Mutating a minibinder against a Hibiscus trionum leucine-rich repeat protein

The target was the leucine-rich repeat-containing N-terminal plant-type domain-containing protein from Hibiscus trionum.

Target sequence: MANIFLNSALLVIIHFSVSTFSVKSTTILTDQLALLAFKDNIIHDSENVLTTNWSASFPVCNWFGVSCGSKHRRVAALNLTGLQLVGTLPPHLGNLSFLSLLSVRYNRFHGRLKIDKD

Starting 74-residue minibinder: MSDEELKEKIDREMVRAFLKFYLESGDVDEADLEEIKYMLKVLDELEAEDENGYKEIYKEYKEKLKKELEELEK

Folding the sequences together gives this model.
Amino acid sequence: MANIFLNSALLVIIHFSVSTFSVKSTTILTDQLALLAFKDNIIHDSENVLTTNWSASFPVCNWFGVSCGSKHRRVAALNLTGLQLVGTLPPHLGNLSFLSLLSVRYNRFHGRLKIDKD
Amino acid sequence: MSDEELKEKIDREMVRAFLKFYLESGDVDEADLEEIKYMLKVLDELEAEDENGYKEIYKEYKEKLKKELEELEK
Repeated sequence: MANIFLNSALLVIIHFSVSTFSVKSTTILTDQLALLAFKDNIIHDSENVLTTNWSASFPVCNWFGVSCGSKHRRVAALNLTGLQLVGTLPPHLGNLSFLSLLSVRYNRFHGRLKIDKD
Repeated sequence: MSDEELKEKIDREMVRAFLKFYLESGDVDEADLEEIKYMLKVLDELEAEDENGYKEIYKEYKEKLKKELEELEK
């Protein structure tokens, strides 16, 4: 009975590309997705620093303000000091498990749980 | 543990505290001073609970945060 449910139509749905080949690639992809979520929460990037540079077509370790650890090759630092960015710090930033330096000073960030909606 | 390992541990804990503060407080504009005060509190708690809490590394971290606090109060 379950074998009939796994017919060609279900196989076509499952056939979409799943391109994770190693644990290391999967883990850096987690870092990339977290930073793209952060980028999506930036309302204003007046100098287009992140808008143009933070692209899924470039290695995340080469993104502006992003540094990866030499040993683990995961995102270890995010330095966006003084870029006049406006936006929120989404919970996805917590997925950067190796992050040991985060500098967002001299910008206009706020948390997602903002109570004041003026 | 080595000084470098302790620094890495503290650095990750400070980032975690920062993110927790912003997610729970919700207002960065009014929380810049309160964020640093919260981080100093977290650092005091880490120092008190860490068997390596007597090391000068904790003092160095506190001095950096106090300097940032002074800059924000200008």

All structures and outcomes here were computed by a prediction model rather than measured, so real binding may differ.

It would seem that the binder mutations V28P and D29F together left predicted affinity lower. In helix 2, V28 had rested against target F109, while D29 had no regular partner. The variant could not be placed reliably on the target. Proline may have disturbed the start of the helix, but its effect could not be separated from that of the added phenylalanine.

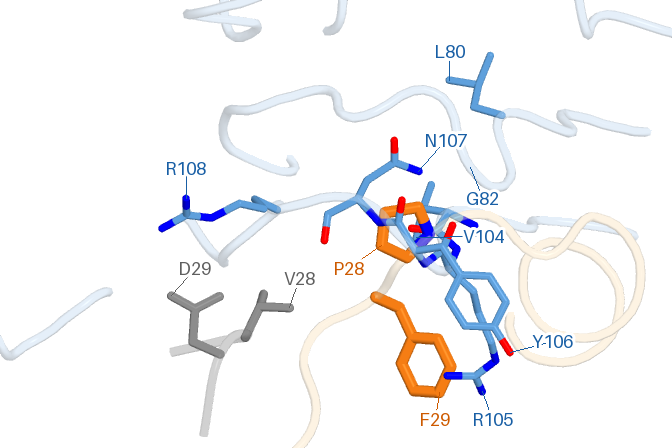
V28P and D29F overlaid on the parent's pose near target V104, R105 and Y106, with old side chains gray, new ones orange and target residues blue. Dashes in these pictures mark polar contacts in a single prediction; the text follows the consensus of the predictions, so the two can differ.

For the R12L and G26W variant, binding was expected to be weaker than the parent's. Binder R12 in helix 1 had leaned on target S100, and the loop residue G26 had grazed target H110, G111 and K114. No dependable binding position emerged. Glycine allows turns that other residues find difficult, so tryptophan may have strained the loop.

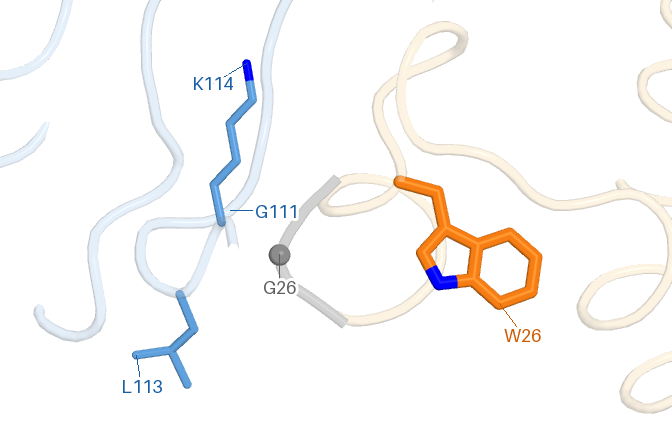
G26W overlaid on the parent's pose beside target G111, L113 and K114.

Predicted affinity after D11N and M14E stood below that of the parent. The pair removed a negative charge from binder position 11, which had touched target S100, and added one at position 14, which had no consistent contact. The resulting complex was too uncertain to show which change mattered.

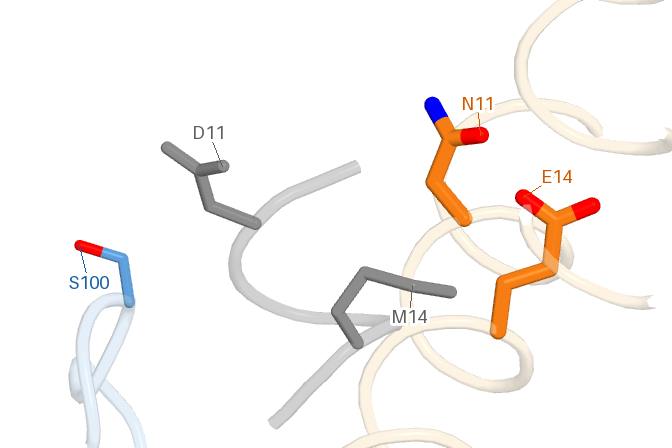
D11N and M14E overlaid on the parent's pose near target S100.

Binding was modelled for G26N with E35D, and the pair hurt it. Asparagine added a polar side chain to the loop beside target G111. Binder E35 had made no lasting contact, but aspartate is less comfortable in a helix. Either change could have unsettled the backbone, though there was no trustworthy pose to confirm it.

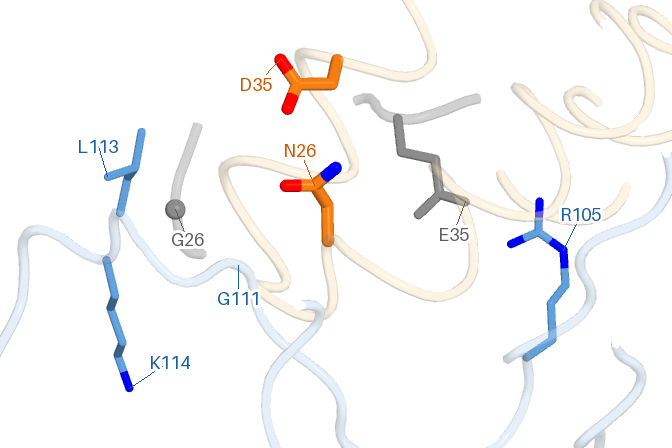
G26N and E35D overlaid on the parent's pose with target R105, G111 and K114.

R12M with V15A weakened predicted binding. Binder V15 had nestled against target L99, S100, L101 and L102, with binder R12 also meeting that serine. The model found no convincing placement. Alanine probably covered this leucine-rich stretch less well than valine, although losing the arginine may also have counted.

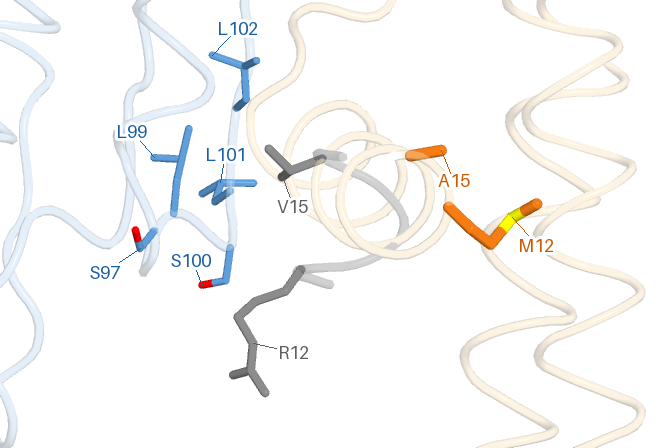
V15A and R12M overlaid on the parent's pose against target L99 through L102.

E35P and E68S seemed to leave computed affinity lower. Serine could not keep the salt bridge from binder E68, in helix 3, to target R105, and proline inside helix 2 would interrupt backbone hydrogen bonding. Both were plausible causes, and the variant's position on the target remained unresolved.

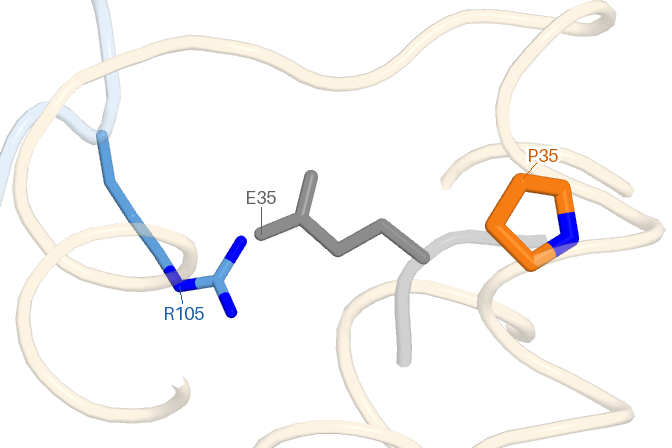
E35P overlaid on the parent's pose near target R105.

For the L23F and L40I variant, expected binding was weaker than the parent's. Binder L23 had sat against target P91, while L40 in helix 2 had no stable target contact. The larger ring may have fitted poorly in this parent's arrangement, but the new contacts were too uncertain to say.

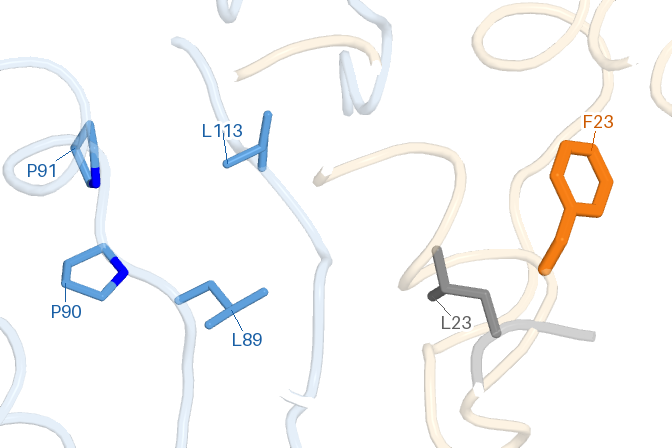
L23F beside target L89, P90 and P91.

Modelled affinity after L19F and G26M fell below the parent's. Binder L19 had lain against target L93 and L102, a natural match of aliphatic side chains. The variant had no well-defined pose. Phenylalanine may have crowded those leucines, or methionine may have restricted the loop, since every pair that replaced binder G26 had fared worse.

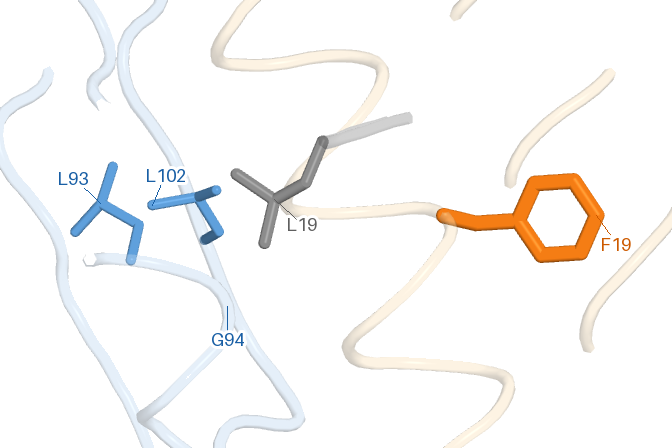
L19F overlaid on the parent's pose near target L93, G94 and L102.

Binding was evaluated for D11G with E24K, which helped it in the prediction. Where binder D11 had pressed on target S100, glycine only brushed target L99 and S100. Binder E24 had skimmed target L113, and lysine found no regular partner. The binder shifted, losing the contacts of its F18 with target V104 and its L19 with target L102. The contacts did not explain the gain, though removing a charged side chain beside a leucine-rich stretch may have helped. This variant became the parent.

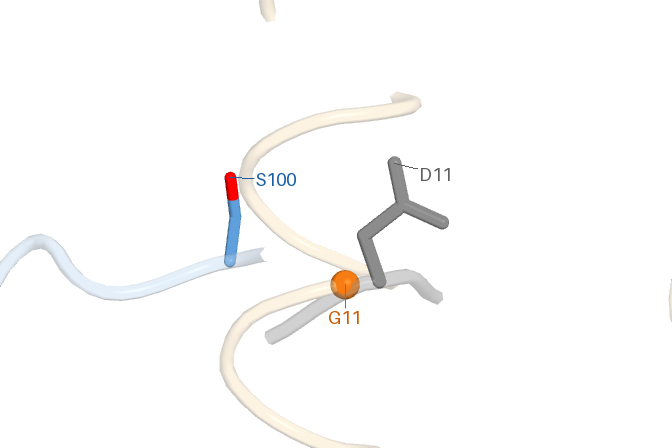
D11G next to target S100.

F18V with D29E greatly weakened predicted binding. Binder F18 had covered target L89 and L102, whereas D29 had no steady partner. No credible pose was found. The lost ring was the likelier cause, because valine offers much less reach and hydrophobic surface, but the pair did not isolate it.

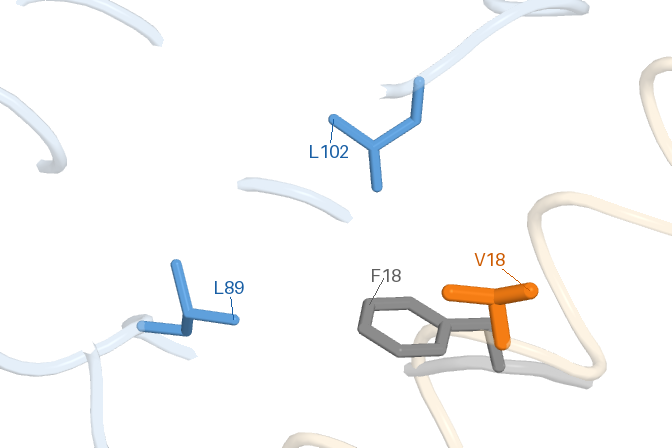
F18V with target L89 and L102.

It would seem that V15P and L23T left modelled affinity far lower. Both altered hydrophobic contacts of helix 1, where V15 had met target L99 through L101 and L23 had met target P91. Proline could have kinked the helix, and threonine was shorter and more polar than leucine. The binder no longer settled into a clear position.

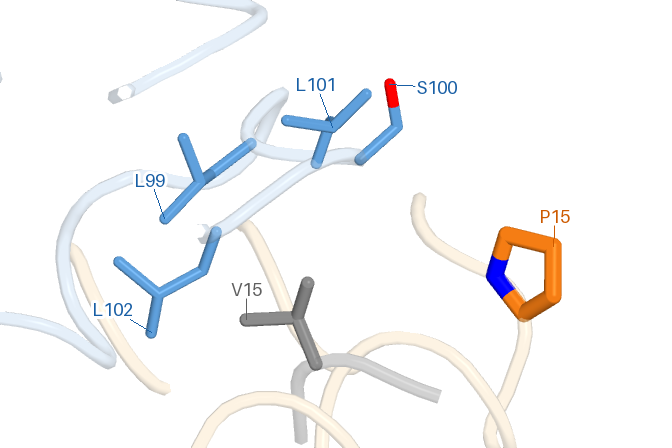
V15P overlaid on the parent's pose along target L99 through L102.

For the E8D, D32I and E45I variant, binding was expected to be far stronger than the parent's. Binder E8 had hydrogen-bonded to target H72, while the shorter aspartate just grazed target S100. In helix 2, two acidic residues without regular contacts became isoleucines that reached the target: I32 lay against target R105, and I45 against target A9 and V12.

The pose shifted too, bringing binder K9 against target F16 and letting binder E13 and R16 hydrogen-bond to target H15. Added hydrophobic surface plausibly helped, since even arginine offers a nonpolar stem to pack against, but no single mutation could take the credit. All three were carried forward.

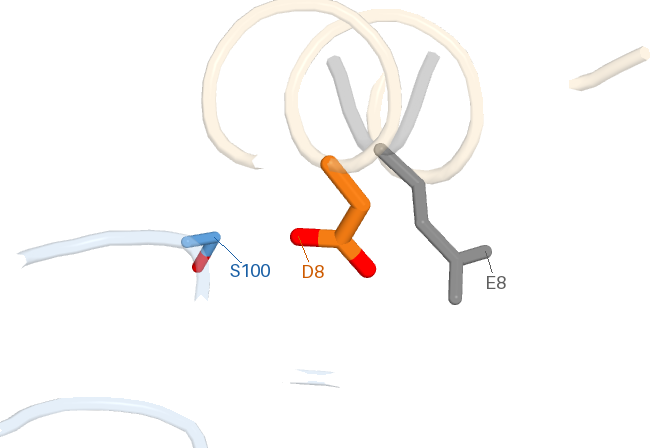
E8D near target S100, with the old binder overlaid on the new pose.

Predicted affinity after D8L and G11A stood far below that of the parent. Binder D8 and G11 had both been in light contact around target S100, and the variant could not be positioned with confidence. The helix may have sat too close there for even an extra methyl group, or leucine may have suited the serine less well than aspartate.

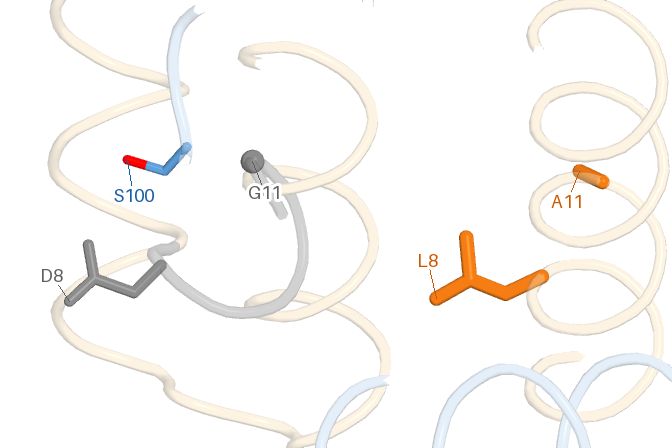
D8L and G11A overlaid on the parent's pose beside target S100.

Binding was computed for G11V with L19I, and the pair hurt it badly. Valine added bulk near target L99 and S100, while isoleucine reshaped the side chain that, in this parent, again touched both target L93 and L102. No reliable complex resulted. Crowding at binder position 11 would fit the alanine result, though both new residues also branch near the backbone, which helices tolerate less well than leucine's shape.

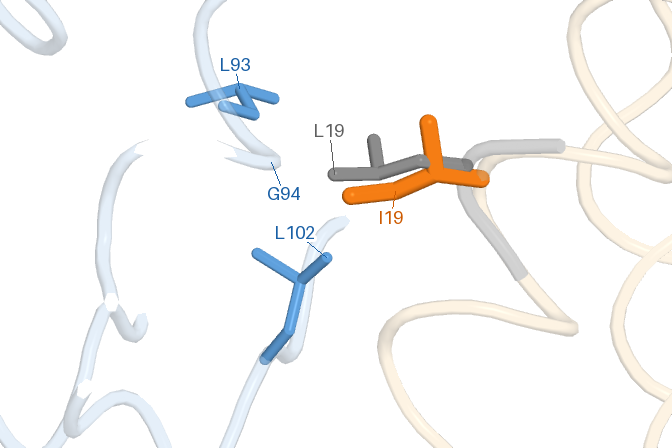
L19I with target L93, G94 and L102.

L23F with L40I, now made on the updated parent, strengthened predicted binding. Binder F23 covered target P90 as well as P91, and aromatic rings generally stack well on proline. Binder I40, like the leucine before it, had no consistent contact. Elsewhere, binder D8 gained a hydrogen bond to target S100, and binder V28 lost touch with target F109. The same pair had fared worse on the starting design, so the intervening shifts in pose may have made room for the ring. Both mutations were kept.

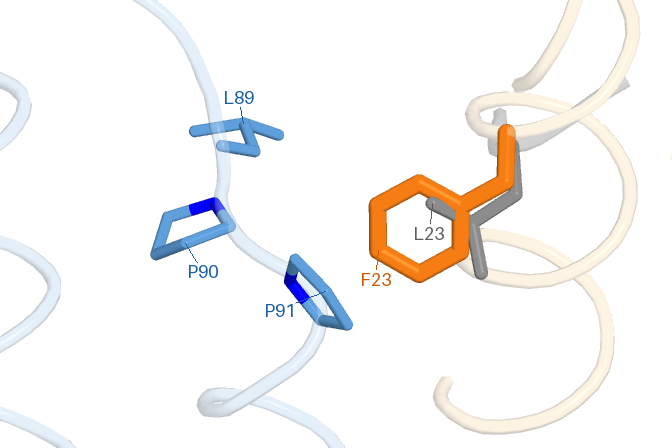
L23F against target L89, P90 and P91.

Y22K and E49Y appeared to leave predicted affinity much lower. Binder Y22 had rested on target L89 and hydrogen-bonded to the backbone of target L89 and H110, while binder E49 had lain against target I13. The variant's placement was uncertain. Lysine could hardly reproduce tyrosine's combination of ring and hydroxyl, which made it the likelier culprit, although E49Y may have contributed.

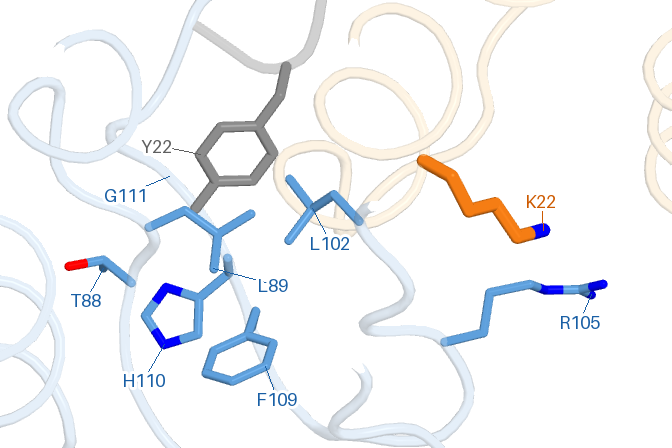
Y22K overlaid on the parent's pose among target L89, F109, H110 and G111.

For the E13M and E35R variant, expected binding was stronger than the parent's. Binder E13 had hydrogen-bonded to target H15 and touched target F16, and methionine kept neither contact. Binder position 35 had no regular partner before or after. Binder R16 gained a hydrogen bond to the backbone of target G94, while binder K9 lost a contact with target T20. The benefit therefore looked indirect, perhaps arising from the new bond or the reduced negative charge. Both mutations were retained.

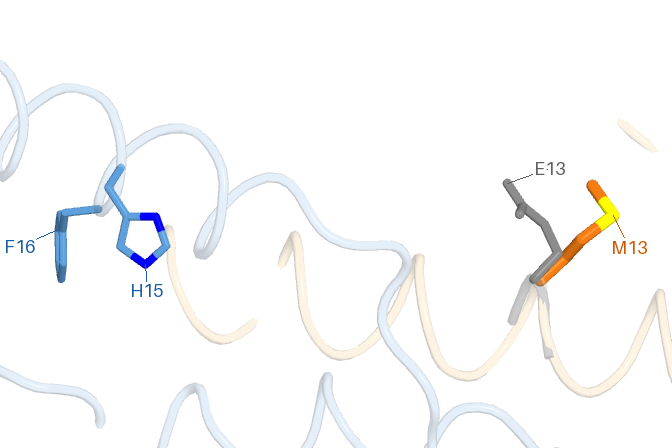
E13M near target H15 and F16.

That variant was the best overall, with predicted binding far stronger than the starting design's. It carried E8D, D11G, E13M, L23F, E24K, D32I, E35R, L40I and E45I.

Final sequence: MSDEELKDKIGRMMVRAFLKFYFKSGDVDEAILERIKYMIKVLDILEAEDENGYKEIYKEYKEKLKKELEELEK

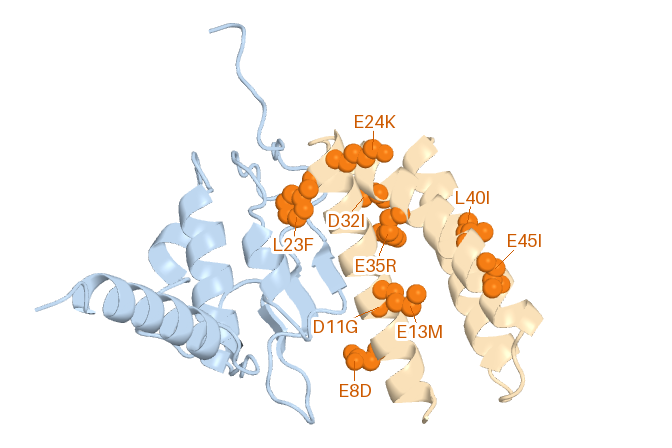
The whole final complex, with the target pale blue, the binder pale orange and side chains that differ from the start shown as orange spheres.

The predictions favored a hydrophobic face on binder helix 1, laid across the target's leucines and prolines. That meant a compact V15 on target L99 through L102, an aromatic F18 on target L89, L102 and V104, and an aliphatic L19 on target L93 and L102. Binder F23 suited target P90 and P91, but only in the later background. From helix 2, the nonpolar V28 and I32 met target V104 and R105, respectively.

The favored hydrogen bonds went to the target's backbone. Binder Y22 bonded to target L89, H110 and G111, binder R16 to target G94, and the backbone of binder G26 to target G111. Binder R12 contributed by laying its long side chain against target F98 and S100.

The predictions also favored glycine at binder positions 11 and 26. They went against prolines in the helices, smaller side chains at 15 and 18, reshaping L19, and replacing R12 or Y22. Every mutation came with at least one other, so these preferences are inferences, and a pair that fared poorly on one parent could still be favored on another.